The target is a DZIP3-like HEPN domain-containing protein from Mytilus.

Target sequence: MAEGSSTESLFPTSSRTNFVRLGLVAEKELPNLLREILLKKEPPDLLEDHLHKNNFLTRIFNEREWEIIKNASTNQYSDFDIPLMYKIIRNLKLVHAPAGEWHNKIPPVGCDTGVGDDVQRIRWIWNDIIYMYRENVNLTDAELQNYFSFLHDIARRLEHFLEKPKQLVQIFKTIQTCQIDQEMEQRCLSWLKDLNESEKALNTGDVHRDYTGINNLEEPADLNLAEEAR

Starting nanobody: EVQLQASGGGLVQAGGSLRLSCAASGSDSYILAMAWYRQSPGKERELVAKSFFLATKYADSVKGRFTISNDAAKNTVDLQMNSLKPEDTAVYYCNALLGYEDPVDEEPGDVWGQGTQVTVSS

In silico complex, binder last:
């Protein structure tokens, strides 16, 4: 009854399993969704040239990101992460912007069903997974179901956009219900831990600026570049 | 930059209820999470509740009594406080965790609202 912090390791067993399911989504499946959108809308061998045609676009990517961008034609975006693909999709206007715009202060919920809305949802869900893990959230079964409800709807809509019927939704259904063994759990939780530690190591100041949204006392840029790029 | 305006504090008898509201306005930064913290005299500021996109976190001392909720249309986060106890007396602060913006060399940061006093009398 008194299950609190006094007798427990880092997470309750059910919360750990719930994080493993979302971790698998964040590690592989969400990036794959953005990668498929990117592949459909932006030929990899044209990416670098398209980005260099605008001085603004050349400045929004750092040196590490440019090294990854240069490999796009070689590896078909296989080493691109969510923050990089999101930034490219948004700034090259590869899809119509979300109904609430790219800089909406609250994540898109409800009936907006454009591809841009789903790109925005993918970015937010990816951030949430990382941030909730970092914050030791006790992720309930009901909350897990809510995340998968959004993921199922996103996948269904993207099957139509990407012309891949019945391929994407089943992946998320499988992750939601599959047996999670100890090896899978350990690998996924280690990945979440390593990602959060790696993001901290890249920080200037006291907190890494990453796309999980975990931050520090450094002030963010107050610039609405995505609205101008629309 | 994002600005947070907190309201709804006051004096209430033990067992009563209050609803705090925090409105976000200002810059184009997006908000990844919103939270309420509180600080009693002589103590450090502590988390009361934090709202993520589809999940929440509560301090053990308020679980079951307090409910955090978002209203995306109004860009607000509310804290419904029920069954208030004298130990809930504190200054309550809302907080927003900002996400990355372009250009990405700027770090996301916490933004804090002004505190609002909640006093629970016995």
């Amino acid at each position: 009854m008194a299950e609190g912090s006094s007798t427990e390791s880092l997470f309750p067993t059910s919360s750990r399993t719930n994080f493993v399911r979302l971790g698998l989504v964040a590690e592989k499946e969400l990036p794959n969704l953005l990668r498929e959108i990117l592949l459909k809308k932006e030929p990899p061998d044209l990416l670098e040239d398209h980005l260099h045609k605008n001085n603004f676009l050349t400045r929004i990517f750092n040196e590490r990101e440019w090294e990854i961008i240069k490999n796009a034609s070689t590896n078909q975006y296989s080493d691109f992460d969510i923050p990089l693909m999101y930034k490219i999709i948004r700034n090259l206007k590869l899809v119509h912007a979300p109904a609430g715009e790219w800089h909406n202060k609250i994540p898109p919920v409800g009936c907006d069903t454009g591809v841009g809305d789903d790109v925005q949802r993918i970015r937010w869900i990816w951030n949430d997974i990382i941030y909730m893990y970092r914050e030791n959230v006790n992720l309930t079964d009901a909350e897990l179901q809510n995340y998968f409800s959004f993921l199922h709807d996103i996948a269904r809509r993207l099957e139509h956009f990407l012309e891949k019927p019945k391929q994407l939704v089943q992946i998320f259904k499988t992750i939601q219900t599959c047996q999670i063994d100890q090896e899978m759990e350990q690998r996924c939780l280690s990945w979440l831990k390593d990602l959060n530690e790696s993001e901290k190591a890249l920080n200037t100041g006291d907190v890494h600026r990453d796309y999980t949204g975990i931050n520090n006392l450094e002030e963010p840029a107050d610039l609405n570049l995505a609205e101008e790029a629309r | 930059e994002v600005q947070l305006q907190a309201s709804g504090g006051g004096l209430v008898q033990a067992g009563g209820s209050l609803r705090l509201s925090c409105a976000a306005s200002g810059s184009d930064s997006y908000i990844l999470a919103m939270a309420w913290y509180r600080q009693s005299p002589g103590k450090e500021r502590e988390l009361v509740a934090k709202s993520f996109f589809l999940a929440t976190k509560y301090a053990d001392s308020v679980k079951g009594r307090f409910t955090i909720s978002n209203d995306a249309a109004k860009n607000t986060v509310d804290l419904q406080m029920n069954s208030l106890k004298p130990e809930d007396t504190a200054v309550y602060y809302c907080n927003a965790l900002l996400g990355y913006e372009d250009p990405v060399d700027e770090e996301p940061g916490d933004v804090w609202g002004q505190g609002t006093q909640v006093t629970v009398s016995s």

Nothing here was measured in a lab: all structures and effects on binding are a model's predictions.

## Position 30

The first mutant put arginine in place of the nanobody's Tyr30 (numbered sequentially along the chain), a CDR1 residue resting against target Lys105 and Trp124. The predicted effect was neither stronger nor weaker binding. Arg30 kept the Trp124 contact but sat near the target's like-charged Arg123. Only improvements were carried forward, so the starting nanobody remained the best design so far.

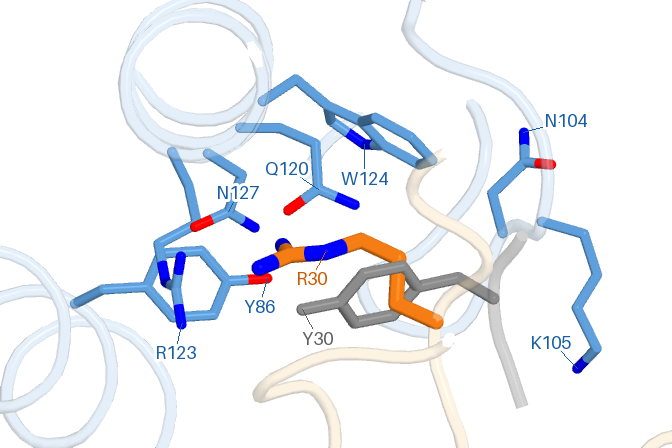
Arginine (orange) in place of Tyr30 (gray), with target Lys105, Arg123 and Trp124 in blue. These views use one predicted model apiece and draw its polar contacts as dashes; the text follows the consensus of the predictions, so the two can differ.

## Positions 52, 108 and 109

Next came tyrosine in place of Phe52, valine in place of Pro108 and aspartate in place of Gly109. Phe52, in CDR2, touched target Tyr131, Met132, Glu135 and Val137; in CDR3, Pro108 met target Arg209 and Gly109 had no steady partner. Predicted binding: unchanged, tentatively. Tyr52 kept the same neighbors and hydrogen-bonded to Glu135, suggesting that a similar ring could fit.

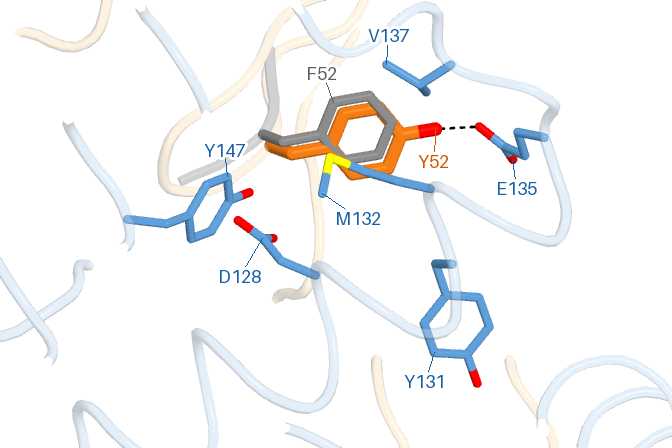
Tyrosine in place of Phe52, beside target Tyr131, Met132 and Glu135.

## Position 102

Arginine went in place of CDR3's Asp102, which formed a salt bridge with target Arg90 and a hydrogen bond to Asn91. This appeared to improve modelled binding, and was kept. Arg102 had no steady partner, and the shifted pose brought binder Ala24 against target Lys105 while losing other contacts. The contacts did not explain the gain.

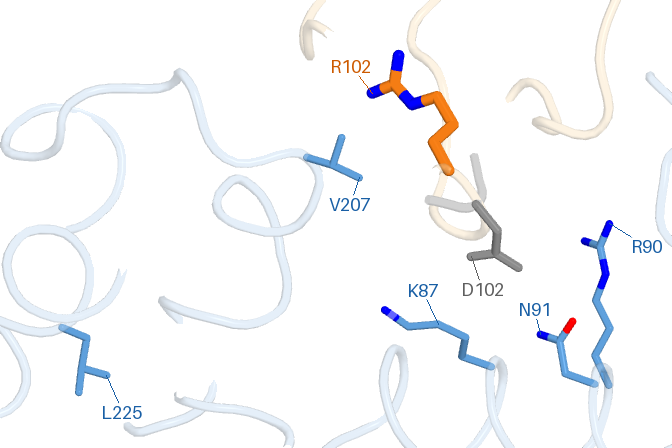
Arginine in place of Asp102, with target Arg90 and Asn91.

## Position 104

Proline went in place of Val104, which now touched target Ile60. With this substitution, binding was expected to persist unchanged. Pro104 met target Thr212 instead, perhaps an even trade.

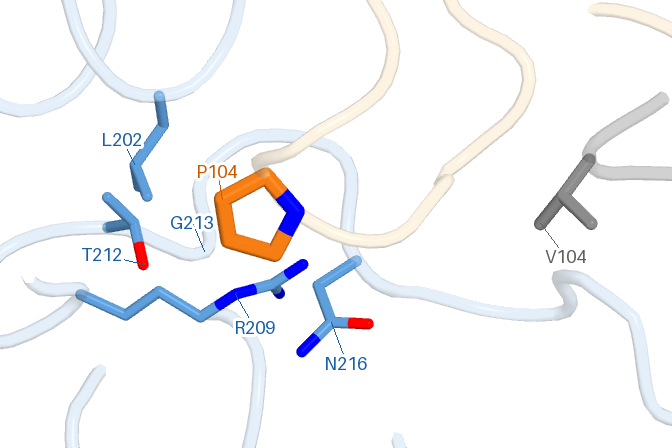
Proline in place of Val104 near target Thr212, with the old binder laid onto the new pose.

## Positions 50, 100 and 103

This mutant had asparagine in place of Lys50, lysine in place of Tyr100 and isoleucine in place of Pro103. The originals respectively formed a salt bridge with target Glu135, leaned on Arg123 and grazed Ile60. The predicted effect was much weaker binding, with no reliable placement of the nanobody. Losing the bridge or putting a positive charge near Arg123 could have contributed.

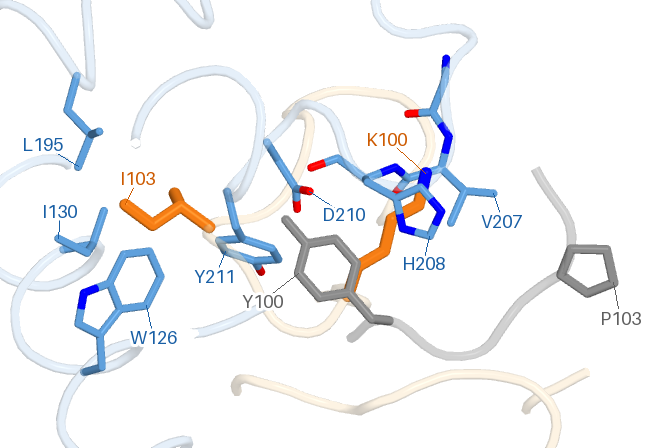
Lysine and isoleucine in place of Tyr100 and Pro103, overlaid on the earlier pose near target Trp126, His208 and Tyr211.

## Position 55

Glutamate went in place of CDR2's Ala55, which nestled against target Glu143 and Tyr147. Predicted binding: sharply reduced. No dependable pose emerged, but a larger, acidic side chain plausibly suited neither the space nor the charge of Glu143.

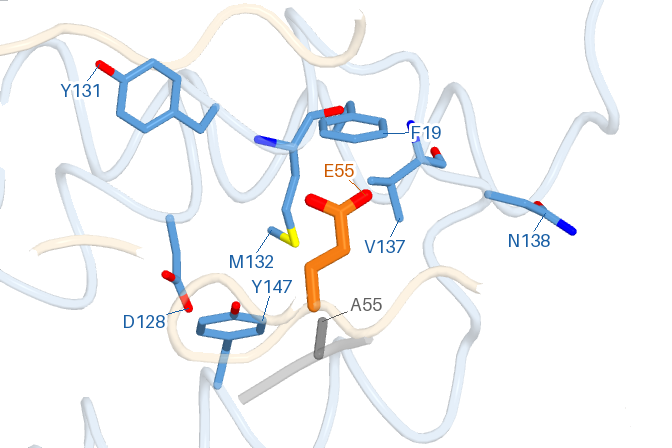
Glutamate in place of Ala55, overlaid on the earlier pose near target Asp128, Met132 and Tyr147.

## Positions 29, 52 and 97

Threonine went in place of Ser29, and valine in place of both Phe52 and Leu97. Ser29 grazed target His103, while the other two shared target Tyr131. The combination appeared to impair modelled binding. Val52 lost target Met132, Glu135 and Val137, Val97 had no steady contact, and binder Lys50 lost its salt bridge. The valines were probably too short to cover this surface.

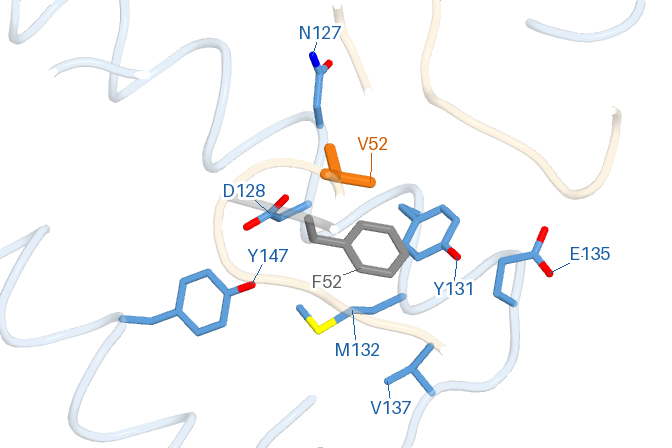
Valine in place of Phe52, with target Asp128, Tyr131 and Met132.

## Positions 32, 100 and 101

Next came proline in place of Leu32, asparagine in place of Tyr100 and arginine in place of Glu101. The originals contacted target Asn127, Arg123 and Arg90 respectively, the last through a salt bridge. With these substitutions, binding was expected to weaken greatly. The pose was uncertain; the charge reversal and proline's backbone constraint were both plausible causes.

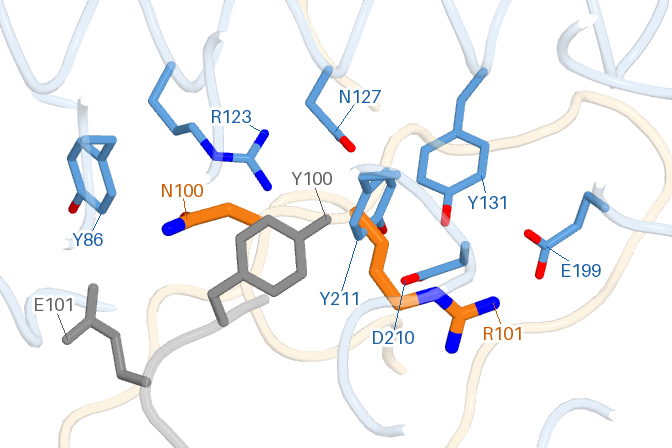
Asparagine and arginine in place of Tyr100 and Glu101, overlaid on the earlier pose near target Tyr86, Arg123 and Asn127.

## Positions 30, 53 and 104

Tryptophan went in place of both Tyr30 and Phe53, with proline in place of Val104. Tyr30 touched target Trp124, Val104 touched target Ile60, and Phe53 sat among target Pro107, Trp124, Ile125 and Phe150. The predicted effect was stronger binding, and all three joined the best design so far.

Trp53 kept the same hydrophobic neighbors and backbone hydrogen bond to target Asp128, perhaps filling the site more fully. Trp30 reached target Tyr86 and Arg123, and Pro104 met target Leu195 and Glu199. The proline had been neutral alone, which hinted at the tryptophans, but neither was tested separately.

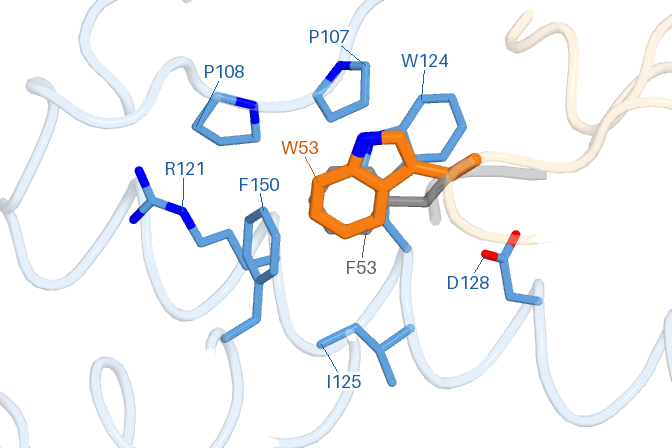
Tryptophan in place of Phe53, among target Pro107, Trp124, Ile125 and Phe150.

## Position 52

Arginine went in place of Phe52, still seated against target Tyr131, Met132, Glu135 and Val137. Predicted binding: greatly reduced, with no trustworthy pose. Despite the nearby glutamate, this mostly nonpolar patch seemed to prefer a ring to a charge.

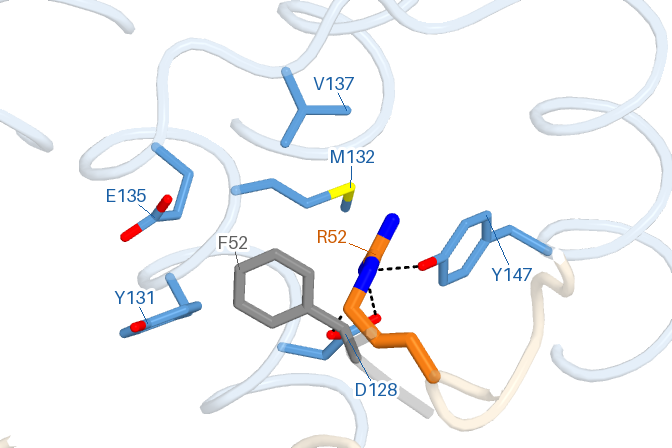
Arginine in place of Phe52, with target Tyr131, Met132 and Glu135.

## Position 54

Phenylalanine went in place of Leu54, which touched target Tyr147 and Phe150 and made a backbone hydrogen bond to Asp128. This appeared to impair computed binding. Phe54 added target Asn146, but its backbone bond switched to Tyr147, and binder Lys57 lost target Val137. The extra bulk may have displaced CDR2.

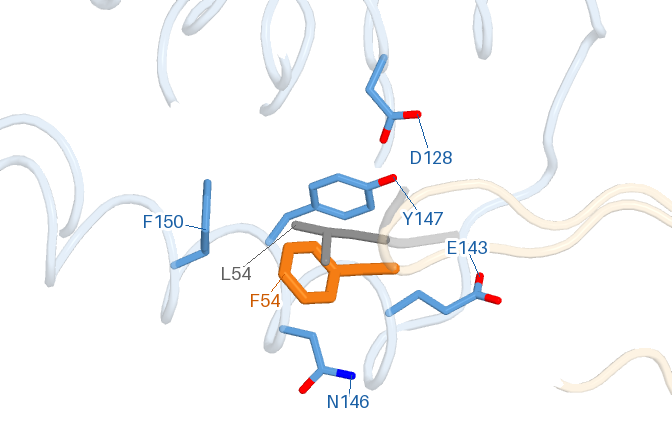
Phenylalanine in place of Leu54, beside target Asn146, Tyr147 and Phe150.

## Position 97

Tryptophan went in place of CDR3's Leu97, which lay against target Tyr131. With this substitution, binding was expected to weaken severely. Trp97 found no steady partner, and binder Lys50, Ala55 and Lys57 each lost packing. The ring was probably too large to sit where leucine had.

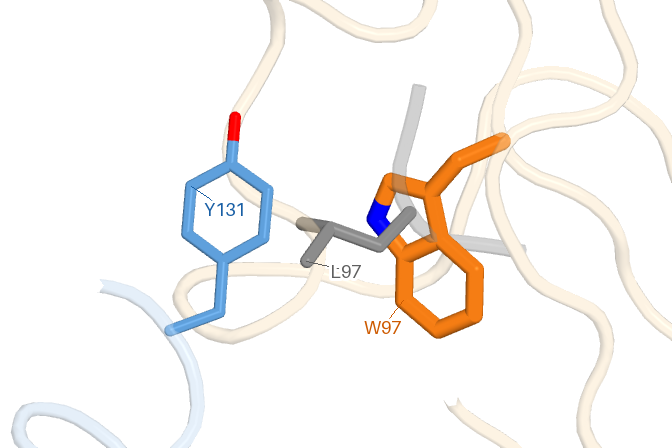
Tryptophan in place of Leu97, with target Tyr131.

## Position 104 revisited

Arginine went in place of Pro104, which touched target Leu195 and Glu199. The predicted effect was weaker binding. Arg104 held no steady contact in the shifted pose, so proline's compact, rigid ring may have helped seat the loop.

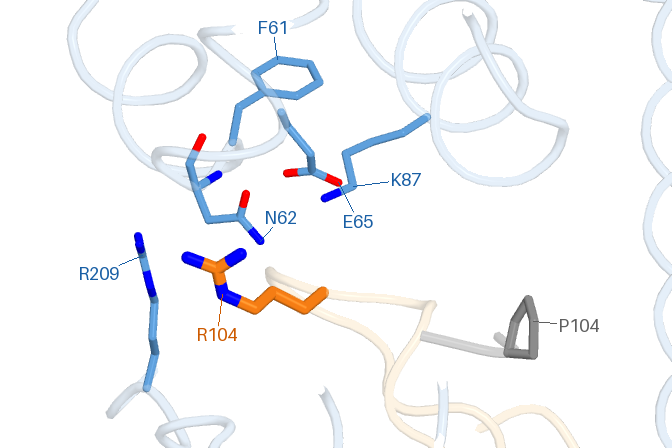
Arginine in place of Pro104 near target Phe61, Asn62 and Lys87, with the old binder laid onto the new pose.

## Positions 54, 100 and 108

This mutant had glutamate in place of Leu54, histidine in place of Tyr100 and valine in place of Pro108. Leu54 lay against target Tyr147 and Phe150, Tyr100 skimmed target Arg123 and His208, and Pro108 met target Tyr131. Predicted binding: much reduced. Without a reliable pose the cause stayed open, though a charge beside those aromatic rings and target Asp128 looked costly.

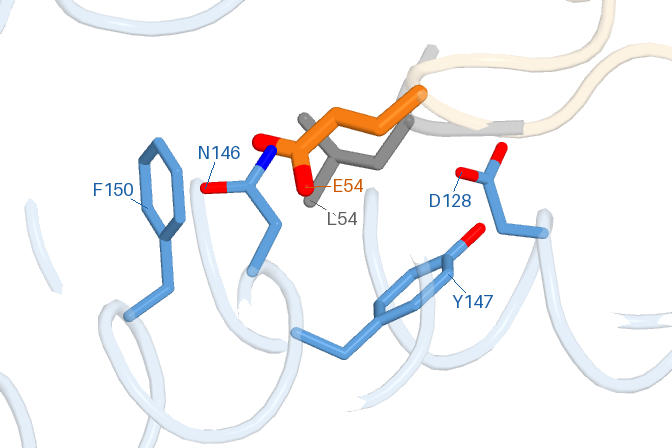
Glutamate in place of Leu54, overlaid on the earlier pose near target Asp128, Tyr147 and Phe150.

## Position 99

Leucine went in place of CDR3's Gly99, which only brushed target His208. This appeared to improve modelled binding, and was kept. Leu99 made just glancing contact with target Arg123, Asn127 and Tyr131, but binder Pro103 and Pro104 settled against target Ile60, with Pro104 also reaching Phe61. Replacing a flexible glycine may have helped indirectly, by repositioning the loop.

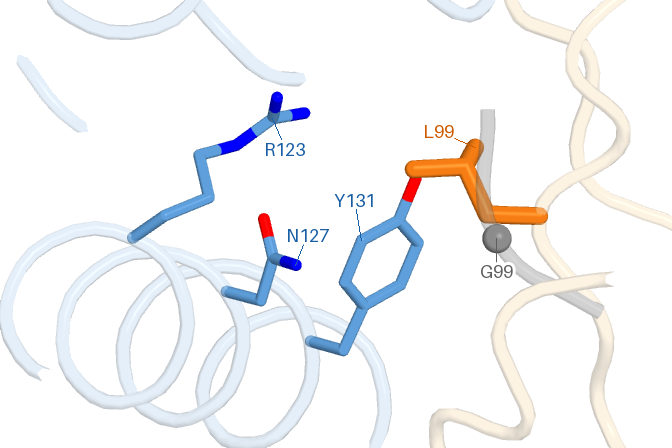
Leucine in place of Gly99, near target Arg123, Asn127 and Tyr131.

## Position 103

Aspartate went in place of Pro103, now resting on target Ile60 and Ile214. With this substitution, binding was expected to weaken. Asp103 merely grazed target Tyr211, and binder Pro104 lost target Phe61 and Asn62. A carboxylate was presumably a poor match for the isoleucines.

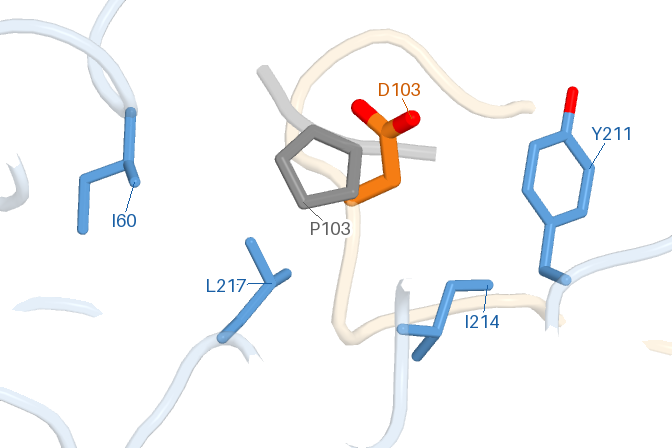
Aspartate in place of Pro103, with target Ile60, Tyr211 and Ile214.

## Positions 29, 57 and 107

Alanine went in place of Ser29, and isoleucine in place of both Lys57 and Glu107. Ser29 and Glu107 brushed target Lys105 and Arg209 respectively; Lys57 touched target Val137 and hydrogen-bonded to Glu135's backbone. The predicted effect was neither stronger nor weaker binding. Ile57 kept both neighbors without the hydrogen bond, Ile107 met target Tyr211, and binder Asp105 lost its salt bridge to Arg209. New packing may have offset the losses.

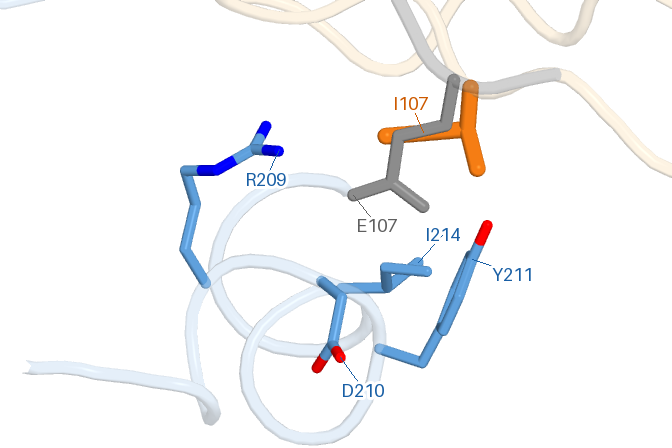
Isoleucine in place of Glu107, near target Arg209 and Tyr211.

## What the predictions favor

The best design overall carried Trp30, Trp53, Leu99, Arg102 and Pro104, and was predicted to bind far better than the start, with a confidently modelled interface.

Final sequence: EVQLQASGGGLVQAGGSLRLSCAASGSDSWILAMAWYRQSPGKERELVAKSFWLATKYADSVKGRFTISNDAAKNTVDLQMNSLKPEDTAVYYCNALLLYERPPDEEPGDVWGQGTQVTVSS

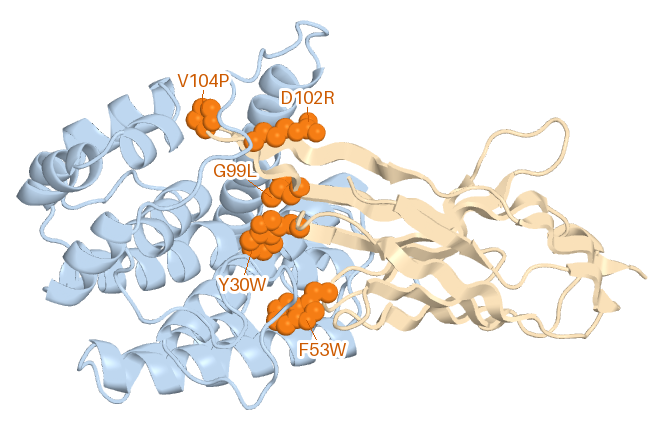
The final complex, with the target pale blue, the binder pale orange and the substituted side chains as orange spheres.

The predictions favored a closely fitted, hydrophobic CDR2: an aromatic ring at binder position 52 against target Tyr131 and Met132, a large aromatic at 53 beside target Trp124 and Phe150, leucine at 54 and a small residue at 55. At its edge, binder Lys50 paired with target Glu135, and binder Thr56 with target Glu143.

Elsewhere on the binder, they favored leucines at 97 and 99, and prolines at 103 and 104 against target Ile60. Binder Trp30 covered target Tyr86 and Trp124, while the acidic binder residues Glu101, Asp105 and Glu106 paired with target Arg90, Arg209 and Arg123 respectively, though these contributions were never isolated. The substitutions to avoid, by these predictions, were charges at 52, 55, 103, 104 and probably 54, and bulky rings in place of Leu54 or Leu97.